Designing a nanobody against a Panagrolaimidae protein

The target is a lipocalin/cytosolic fatty-acid binding domain-containing protein from Panagrolaimidae.

Target sequence: MDAFIGKWEHVECENFDAYMKQIGVGMIQRKMAGALKPTITYEKNGNKWKITVASSVKNTVTEFELDVEFEETTPDGRKAKSTFHFENGKLIQIQKSDKDSRFERWIEGDHLITTGECEGVKYKRVNKRV

Starting nanobody, numbered sequentially along the chain: QVQLVESGGGLVQAGGSLRLSCAASGFTLRILYMGWYRQAPGKEREFVAAISWSSGYTYYADSVKGRFTISRDNAKNTVYLQMNSLKPEDTAVYYCAVEAAEPDGGYVVYQYWGQGTQVTVSS

The two are predicted to dock like this:
């Protein structure tokens, strides 16, 4: 998992509007969120990980230990319980809320691939190492 | 009951300015976003501008950037659209839109529309 450490700039995103609609994000928020090109930073301190998602609007920070459930507020404002697992080169997040989401993250060369899925609707984001 | 009261539409010559207002009343819900859409005859309703209620972050359609400014007055639950350097292609019915949620952390987002106000830009 140490390969995730560093900074990753936005390259592209597929089907994010449909995913956001599936999780209940309103049309105005989807329009605004879909225009953002966030930068992602991974940091490690001992057993604790920190993911910073930075945009022109705000930074969202998530801190976690692998396999330890924690409470978070999702970027769209829902309260959720999340657990991160690292398996077969993938960082997996199970996010439980009104509607559950599963995220998978892995590295292909200098690209960070993220997928998120809710009730069969899946998006894909690609970031590139800076 | 939820009401959105739009005002400020009218007839103006190209290059002129108008200021639209939309006051939201009857809300027991937490306002998340307010914005403006427009619809010209024979066209689909299109996004114009929006503002985040809590943060004040704004977003504009490319066609209006630099000419239109959205602003808010949280105390009055009112959003404004200052439209400068108006062009004939800005002619449309302008609709106020509000997104809101339950005050105590409910996850359902509700969407509300105004009745629309006509903006006509003559050449």

All the structures and binding effects described here come from computation, not from measurement.

Q: With tryptophan in place of Glu99 and histidine in place of Tyr107, both in CDR3, does the binder become less sticky toward the target?

A: Yes, it is predicted to be far less sticky. In the parent sequence, meaning the best design so far, Glu99 rests against target Gly26 and Ile28 and hydrogen-bonds to the backbone of Met27 and Ile28. Binder Tyr107 lies against target Arg78 and Asp98 and bonds to the backbone of Lys79. The variant cannot be placed reliably. Tryptophan may be too bulky for the site, but the two replacements cannot be judged separately.

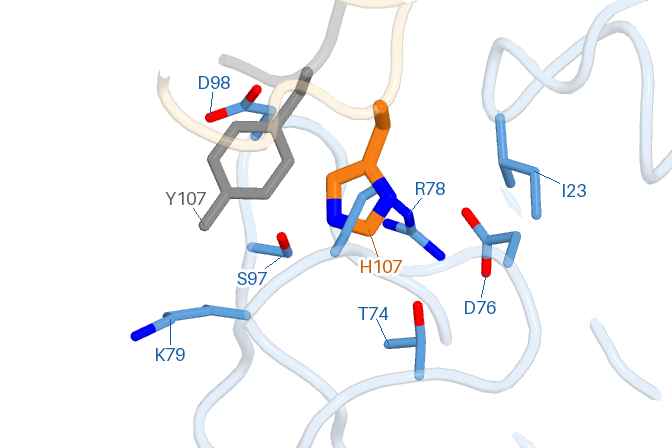
Histidine in place of Tyr107, overlaid on the parent pose near target Arg78, Lys79 and Asp98, with the old side chain gray, the new one orange and target residues blue. In every panel, a dashed line is a polar contact in that particular model; the discussion ignores those that don't recur across predictions.

Q: In which direction does asparagine in place of binder Tyr57 shift affinity?

A: Downward; predicted affinity drops steeply. This CDR2 tyrosine leans on target Met32 and Val57, both hydrophobic. Small, polar asparagine probably cannot cover them as the ring does, and no dependable binding arrangement emerges.

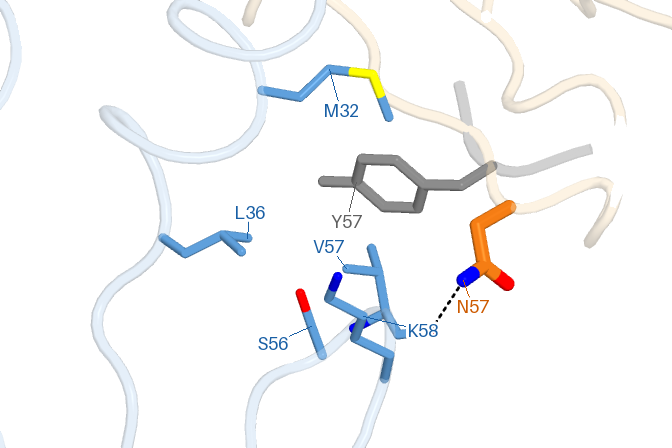
Asparagine in place of Tyr57, near target Met32, Leu36 and Val57.

Q: How does a design with aspartate in place of Glu99 compare with the parent sequence?

A: It matches it closely in predicted affinity, so the parent sequence stays. Aspartate keeps the glutamate's contacts and adds a hydrogen bond to the backbone of target Gln29, while binder Val109 settles against target Gly26. Backbone NH groups at the start of a helix are natural partners for a carboxylate, and either acid seems able to reach them.

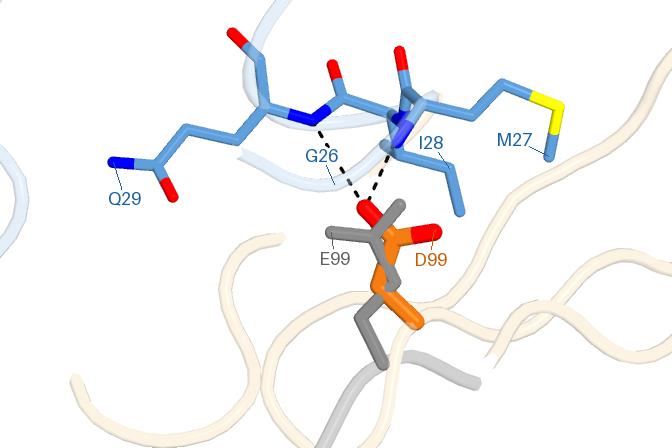
Aspartate in place of Glu99, beside target Gly26, Met27, Ile28 and Gln29.

Q: What does glycine in place of binder Tyr107 do to the interaction?

A: Nothing notable; the modelled interaction holds, and the replacement is not kept. Glycine only grazes target Arg78, giving up the contact with Asp98 and the hydrogen bond to Lys79. The tyrosine apparently contributes less than its contacts suggest.

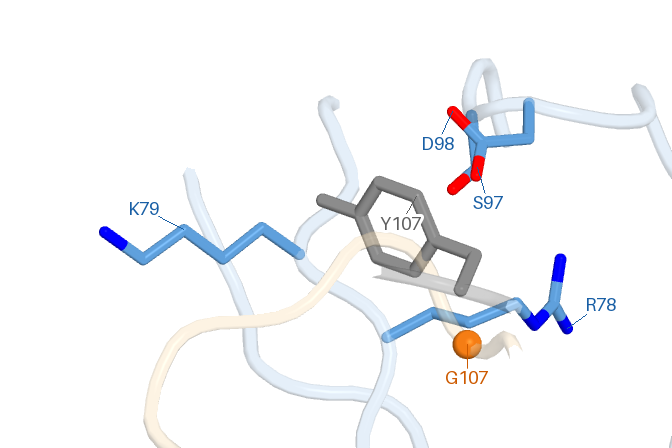
Glycine in place of Tyr107, near target Arg78, Lys79 and Asp98.

Q: With methionine in place of Tyr59 and phenylalanine in place of Tyr107 in the binder, is binding tighter, looser or the same?

A: About the same, by prediction, and neither is carried forward. In CDR2, methionine meets target Lys31, Met32 and Ala35 just as tyrosine does, so a long nonpolar side chain may suffice on this helix. Phenylalanine lies against target Arg78 and Lys79 without the former hydrogen bond.

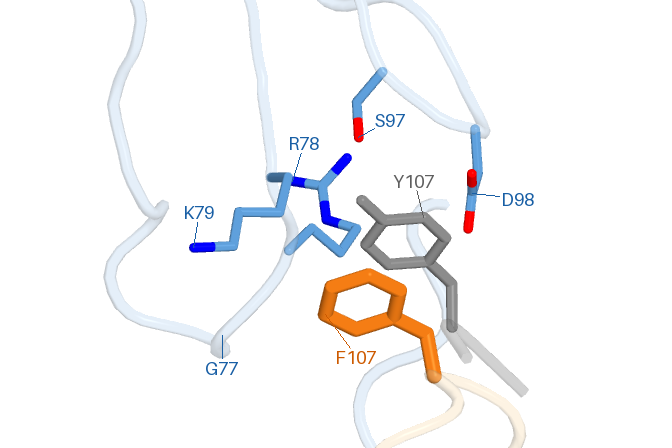
Phenylalanine in place of Tyr107, near target Arg78, Lys79 and Asp98.

Q: Does the binder become less sticky with threonine in place of Tyr59 and arginine in place of Gln111?

A: Yes, much less sticky in the prediction, with no trustworthy placement on the target. Threonine may be too short to span target Lys31, Met32 and Ala35, while arginine brings a charge to where CDR3's Gln111 touches target Met27. Either or both could be responsible.

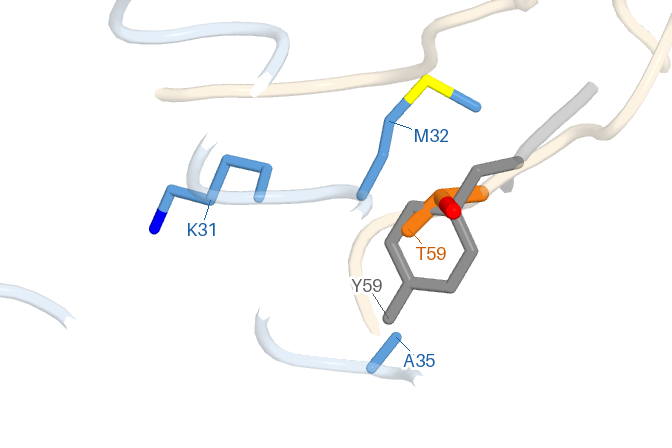
Threonine in place of Tyr59, beside target Lys31, Met32 and Ala35.

Q: Which way does affinity move with arginine in place of binder Tyr57 and lysine in place of Tyr107?

A: Downward; a large drop is expected. The bound arrangement is uncertain, so the new contacts are unknown. Since position 107 tolerates even glycine, suspicion falls on the charged arginine facing hydrophobic target Met32 and Val57, though this design does not isolate it.

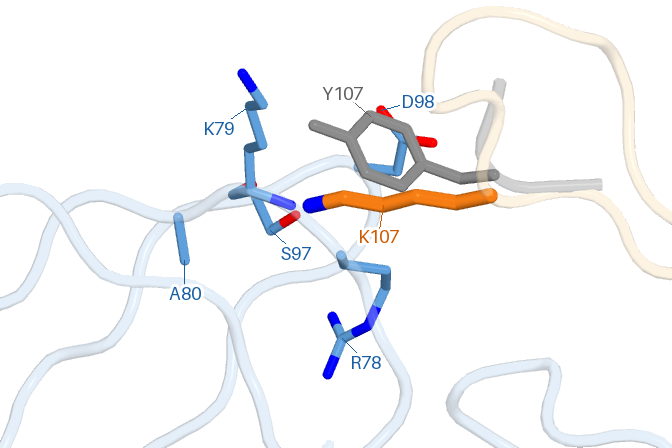
Lysine in place of Tyr107, overlaid on the parent pose near target Arg78, Lys79 and Asp98.

Q: How does a design with aspartate in place of Tyr57 and phenylalanine in place of Tyr107 compare with the parent sequence?

A: It falls short in predicted affinity and finds no convincing position on the target. Phenylalanine at 107 is tolerated in an earlier design, so the likelier cause is trading the ring against target Met32 and Val57 for a small acid.

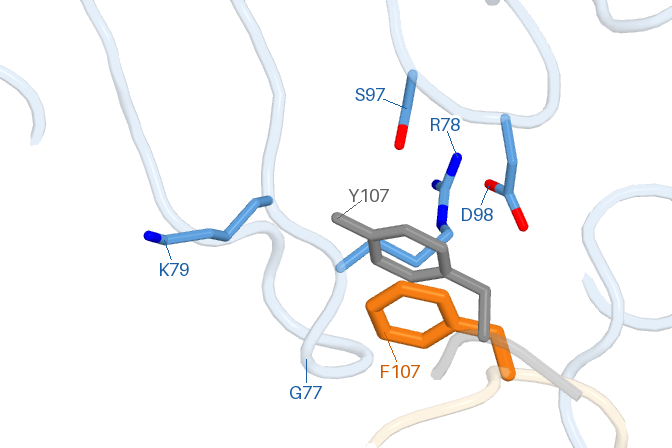
Phenylalanine in place of Tyr107, with target Gly77, Arg78, Lys79 and Asp98.

Q: What do serine in place of binder Ala50 and arginine in place of Tyr107 do to the interaction?

A: Nothing notable; predicted binding holds, and the parent sequence is retained. Ala50, in CDR2, only brushes target Ile28 and Met32, whereas serine sits against Met32. Arginine exchanges the tyrosine's contacts with target Arg78 and Lys79 for a salt bridge to Asp98. Together these changes bring no clear gain.

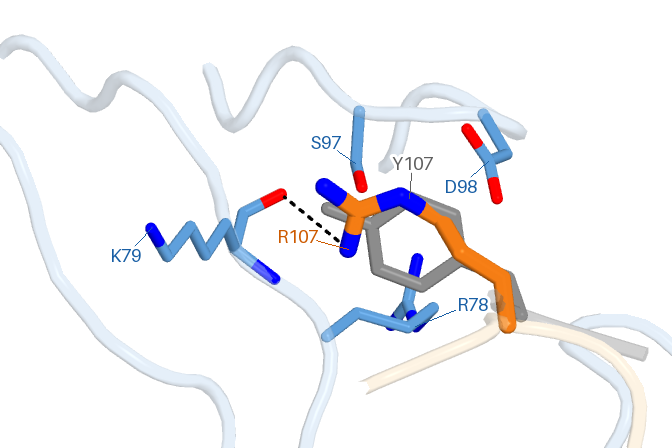
Arginine in place of Tyr107, near target Arg78, Lys79 and Asp98.

Q: What is the verdict on threonine in place of binder Met34 and aspartate in place of Gly106: tighter, looser or the same?

A: Tighter, as computed, and this design becomes the parent sequence. Position 34, in CDR1, scarcely reaches target Ile28 before or after, and position 106, in CDR3, has no lasting target contact in either form. The contacts do not explain the gain. An effect on loop shape is possible, and neither replacement can take the credit alone.

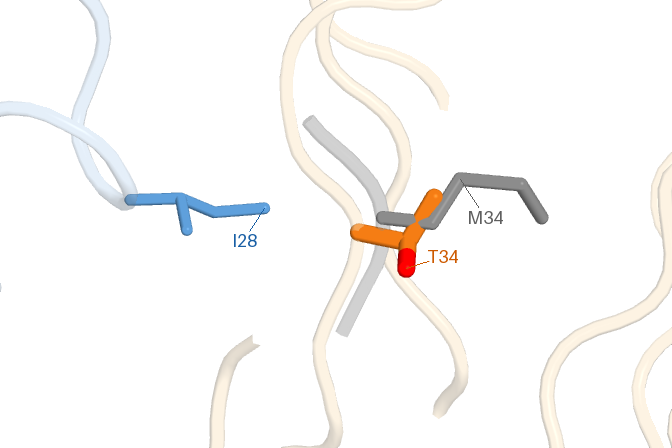
Threonine in place of Met34, near target Ile28.

Q: With valine in place of Gly35, does the binder become less sticky?

A: Yes, it is expected to be far less sticky than the new parent sequence. This CDR1 glycine lies just within reach of target Ile28, and the variant has no reliable fit. There may simply be no room for a branched side chain.

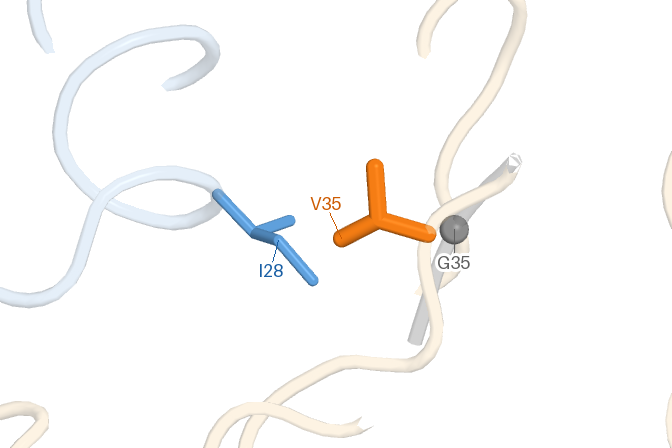
Valine in place of Gly35, overlaid on the parent pose near target Ile28.

Q: In which direction do asparagine in place of binder Asp106 and threonine in place of Val109 shift affinity?

A: Neither; predicted affinity is essentially unchanged, and the parent sequence stays. Position 106 still has no stable partner, and threonine skims target Gly24 and Gly26 as valine does. Binder Tyr57 picks up target Leu36. The negative charge at 106 therefore seems dispensable.

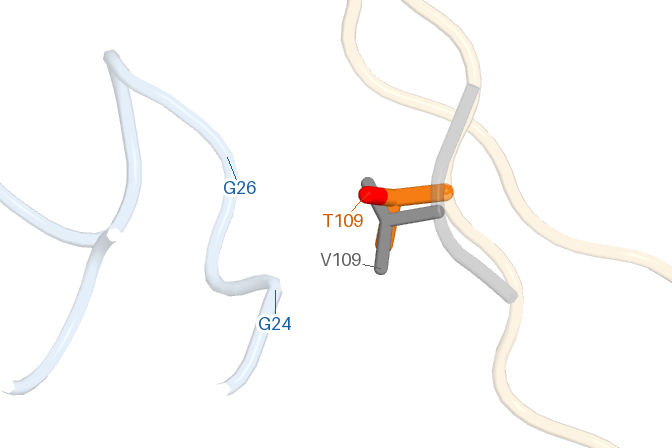
Threonine in place of Val109, near target Gly24 and Gly26.

Q: How does asparagine in place of Tyr57 compare with the parent sequence now that the binder carries Thr34 and Asp106?

A: It falls short in predicted affinity. Asparagine touches target Val57 and hydrogen-bonds to its backbone, but loses the tyrosine's contact with Met32. The new bond apparently does not repay the lost hydrophobic cover.

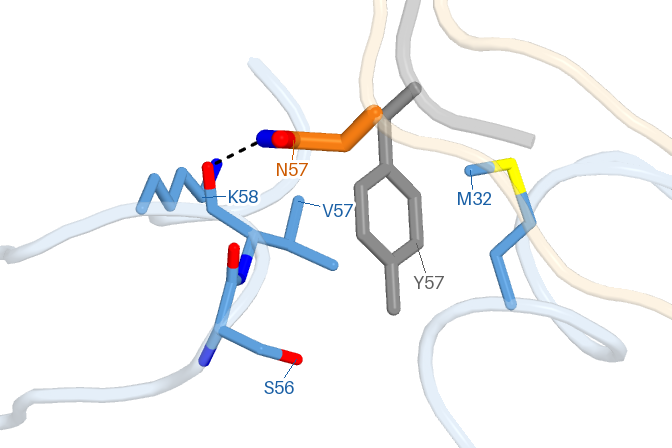
Asparagine in place of Tyr57, near target Met32, Ser56 and Val57.

Q: What do phenylalanine in place of binder Tyr57 and threonine in place of binder Val98 do to the interaction?

A: Little; the computed interaction holds, and neither is adopted. Phenylalanine keeps target Met32 and Val57, suggesting that the ring matters more than the hydroxyl. Position 98, in CDR3, remains at the fringe of target Ile28. Binder Tyr59 parts from target Met32, and binder Gln111 from target Met27, at no evident net cost.

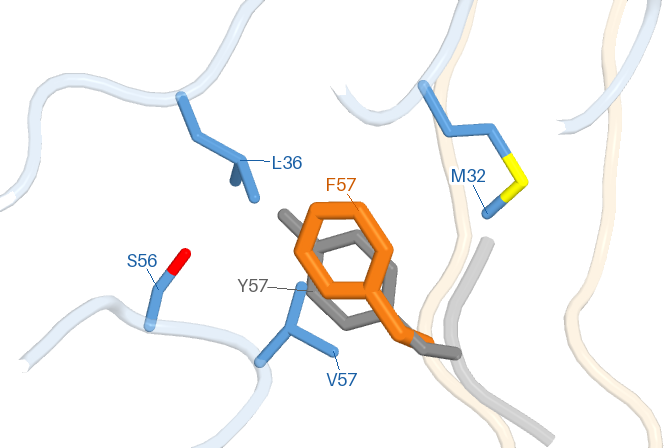
Phenylalanine in place of Tyr57, near target Met32, Leu36 and Val57.

Q: With glycine in place of binder Ala50 and arginine in place of Gln111, is binding tighter, looser or the same?

A: Looser, according to the prediction. In the current parent sequence Ala50 sits against target Met32, which glycine hardly reaches. Arginine keeps the glutamine's contact with target Met27. The lost methyl group may matter, but so may the charge, since Arg111 also appears in an earlier design predicted to bind more weakly.

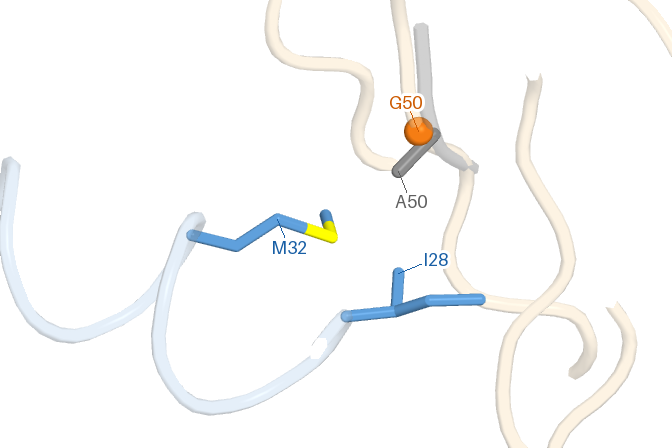
Glycine in place of Ala50, near target Ile28 and Met32.

Q: Is the binder less sticky with serine in place of Glu99 and isoleucine in place of Val109?

A: Yes, the predicted loss is large, and no clear binding arrangement remains. In the parent sequence, Glu99 bonds to the backbone of target Met27, Ile28 and Gln29, while Val109 only skirts target Gly24 and Gly26. Short, neutral serine probably cannot stand in for the carboxylate, although isoleucine may share the blame.

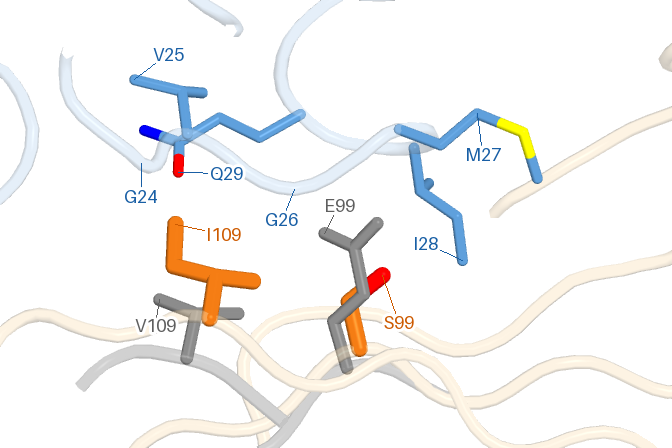
Serine in place of Glu99 and isoleucine in place of Val109, overlaid on the parent pose beside target Gly24 through Gln29.

Q: Which way does arginine in place of binder Tyr107, on its own, shift affinity?

A: Upward; predicted affinity rises, and this design becomes the parent sequence. Before the replacement, the tyrosine rests on target Asp76 and Gly77. Arginine lies along target Gly77 and Arg78 and forms a salt bridge with Asp98. That pairing plausibly outweighs both the nearby positive charge of Arg78 and the loss of binder Tyr59's contact with target Met32. The same bridge gives no clear gain alongside Ser50 in the starting sequence, so its value seems to depend on the surrounding binder.

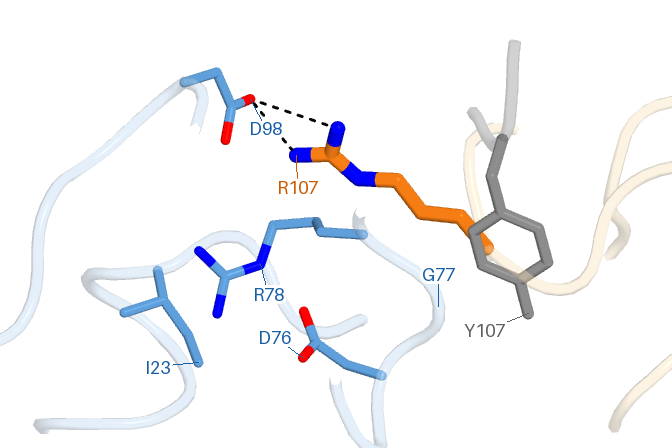
Arginine in place of Tyr107, with the old binder overlaid on the new pose near target Gly77, Arg78 and Asp98.

Q: How does a design with leucine in place of Tyr33 and tryptophan in place of Tyr59 compare with the parent sequence?

A: It falls far short in predicted affinity. Tyr33, in CDR1, covers target Ile28, Gln29 and Met32 and hydrogen-bonds to Gln29; leucine loses both that bond and Met32. Tryptophan touches target Met32 instead of Lys31 and Ala35, and binder Ala50 and Tyr57 both lose hold of Met32. The pair seems to disturb the fit around this methionine.

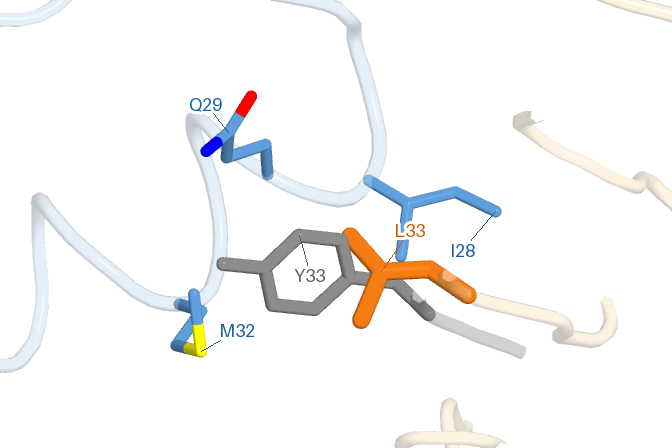
Leucine in place of Tyr33, beside target Ile28, Gln29 and Met32.

The best design overall carries threonine in place of Met34, aspartate in place of Gly106 and arginine in place of Tyr107. It is predicted to bind far better than the starting nanobody, with moderate confidence in the modelled interface.

Final sequence: QVQLVESGGGLVQAGGSLRLSCAASGFTLRILYTGWYRQAPGKEREFVAAISWSSGYTYYADSVKGRFTISRDNAKNTVYLQMNSLKPEDTAVYYCAVEAAEPDGDRVVYQYWGQGTQVTVSS

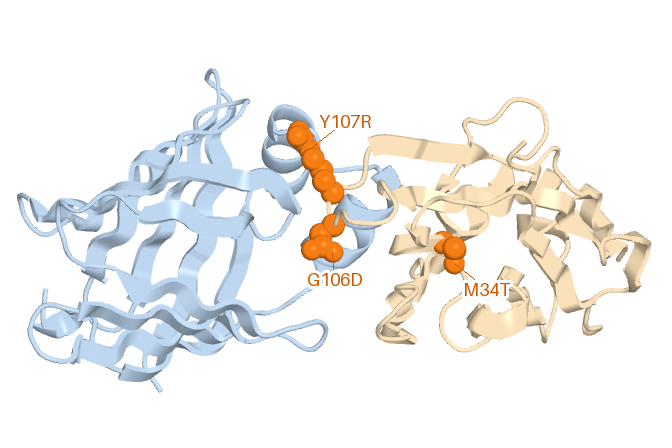
The whole final complex, with the target pale blue, the binder pale orange and the side chains that differ from the start as orange spheres.

The predictions favor a binder that wraps the target helix from Met27 to Ala35 in mostly aromatic side chains. Binder Tyr33, Ala50 and Tyr57 surround target Met32, with Tyr57 also reaching target Leu36, Ser56 and Val57. Position 57 does best with tyrosine or phenylalanine, while position 59 accepts tyrosine or methionine against target Lys31 and Ala35. In the binder framework, Tyr37 and Trp113 meet target Met27 and Phe47 meets target Lys31, though no alternatives are tested there.

They also favor glutamate or aspartate at binder position 99 to engage the helix backbone. Position 107 is forgiving, with arginine toward target Asp98 preferred once the binder carries Thr34 and Asp106, a pair whose benefit remains unexplained. The predictions argue against small polar or charged residues at binder position 57 and valine at 35. Less certainly, because the replacements come in pairs, they discourage losing the acid at 99, leucine at 33, glycine at 50, threonine or tryptophan at 59, and arginine at 111.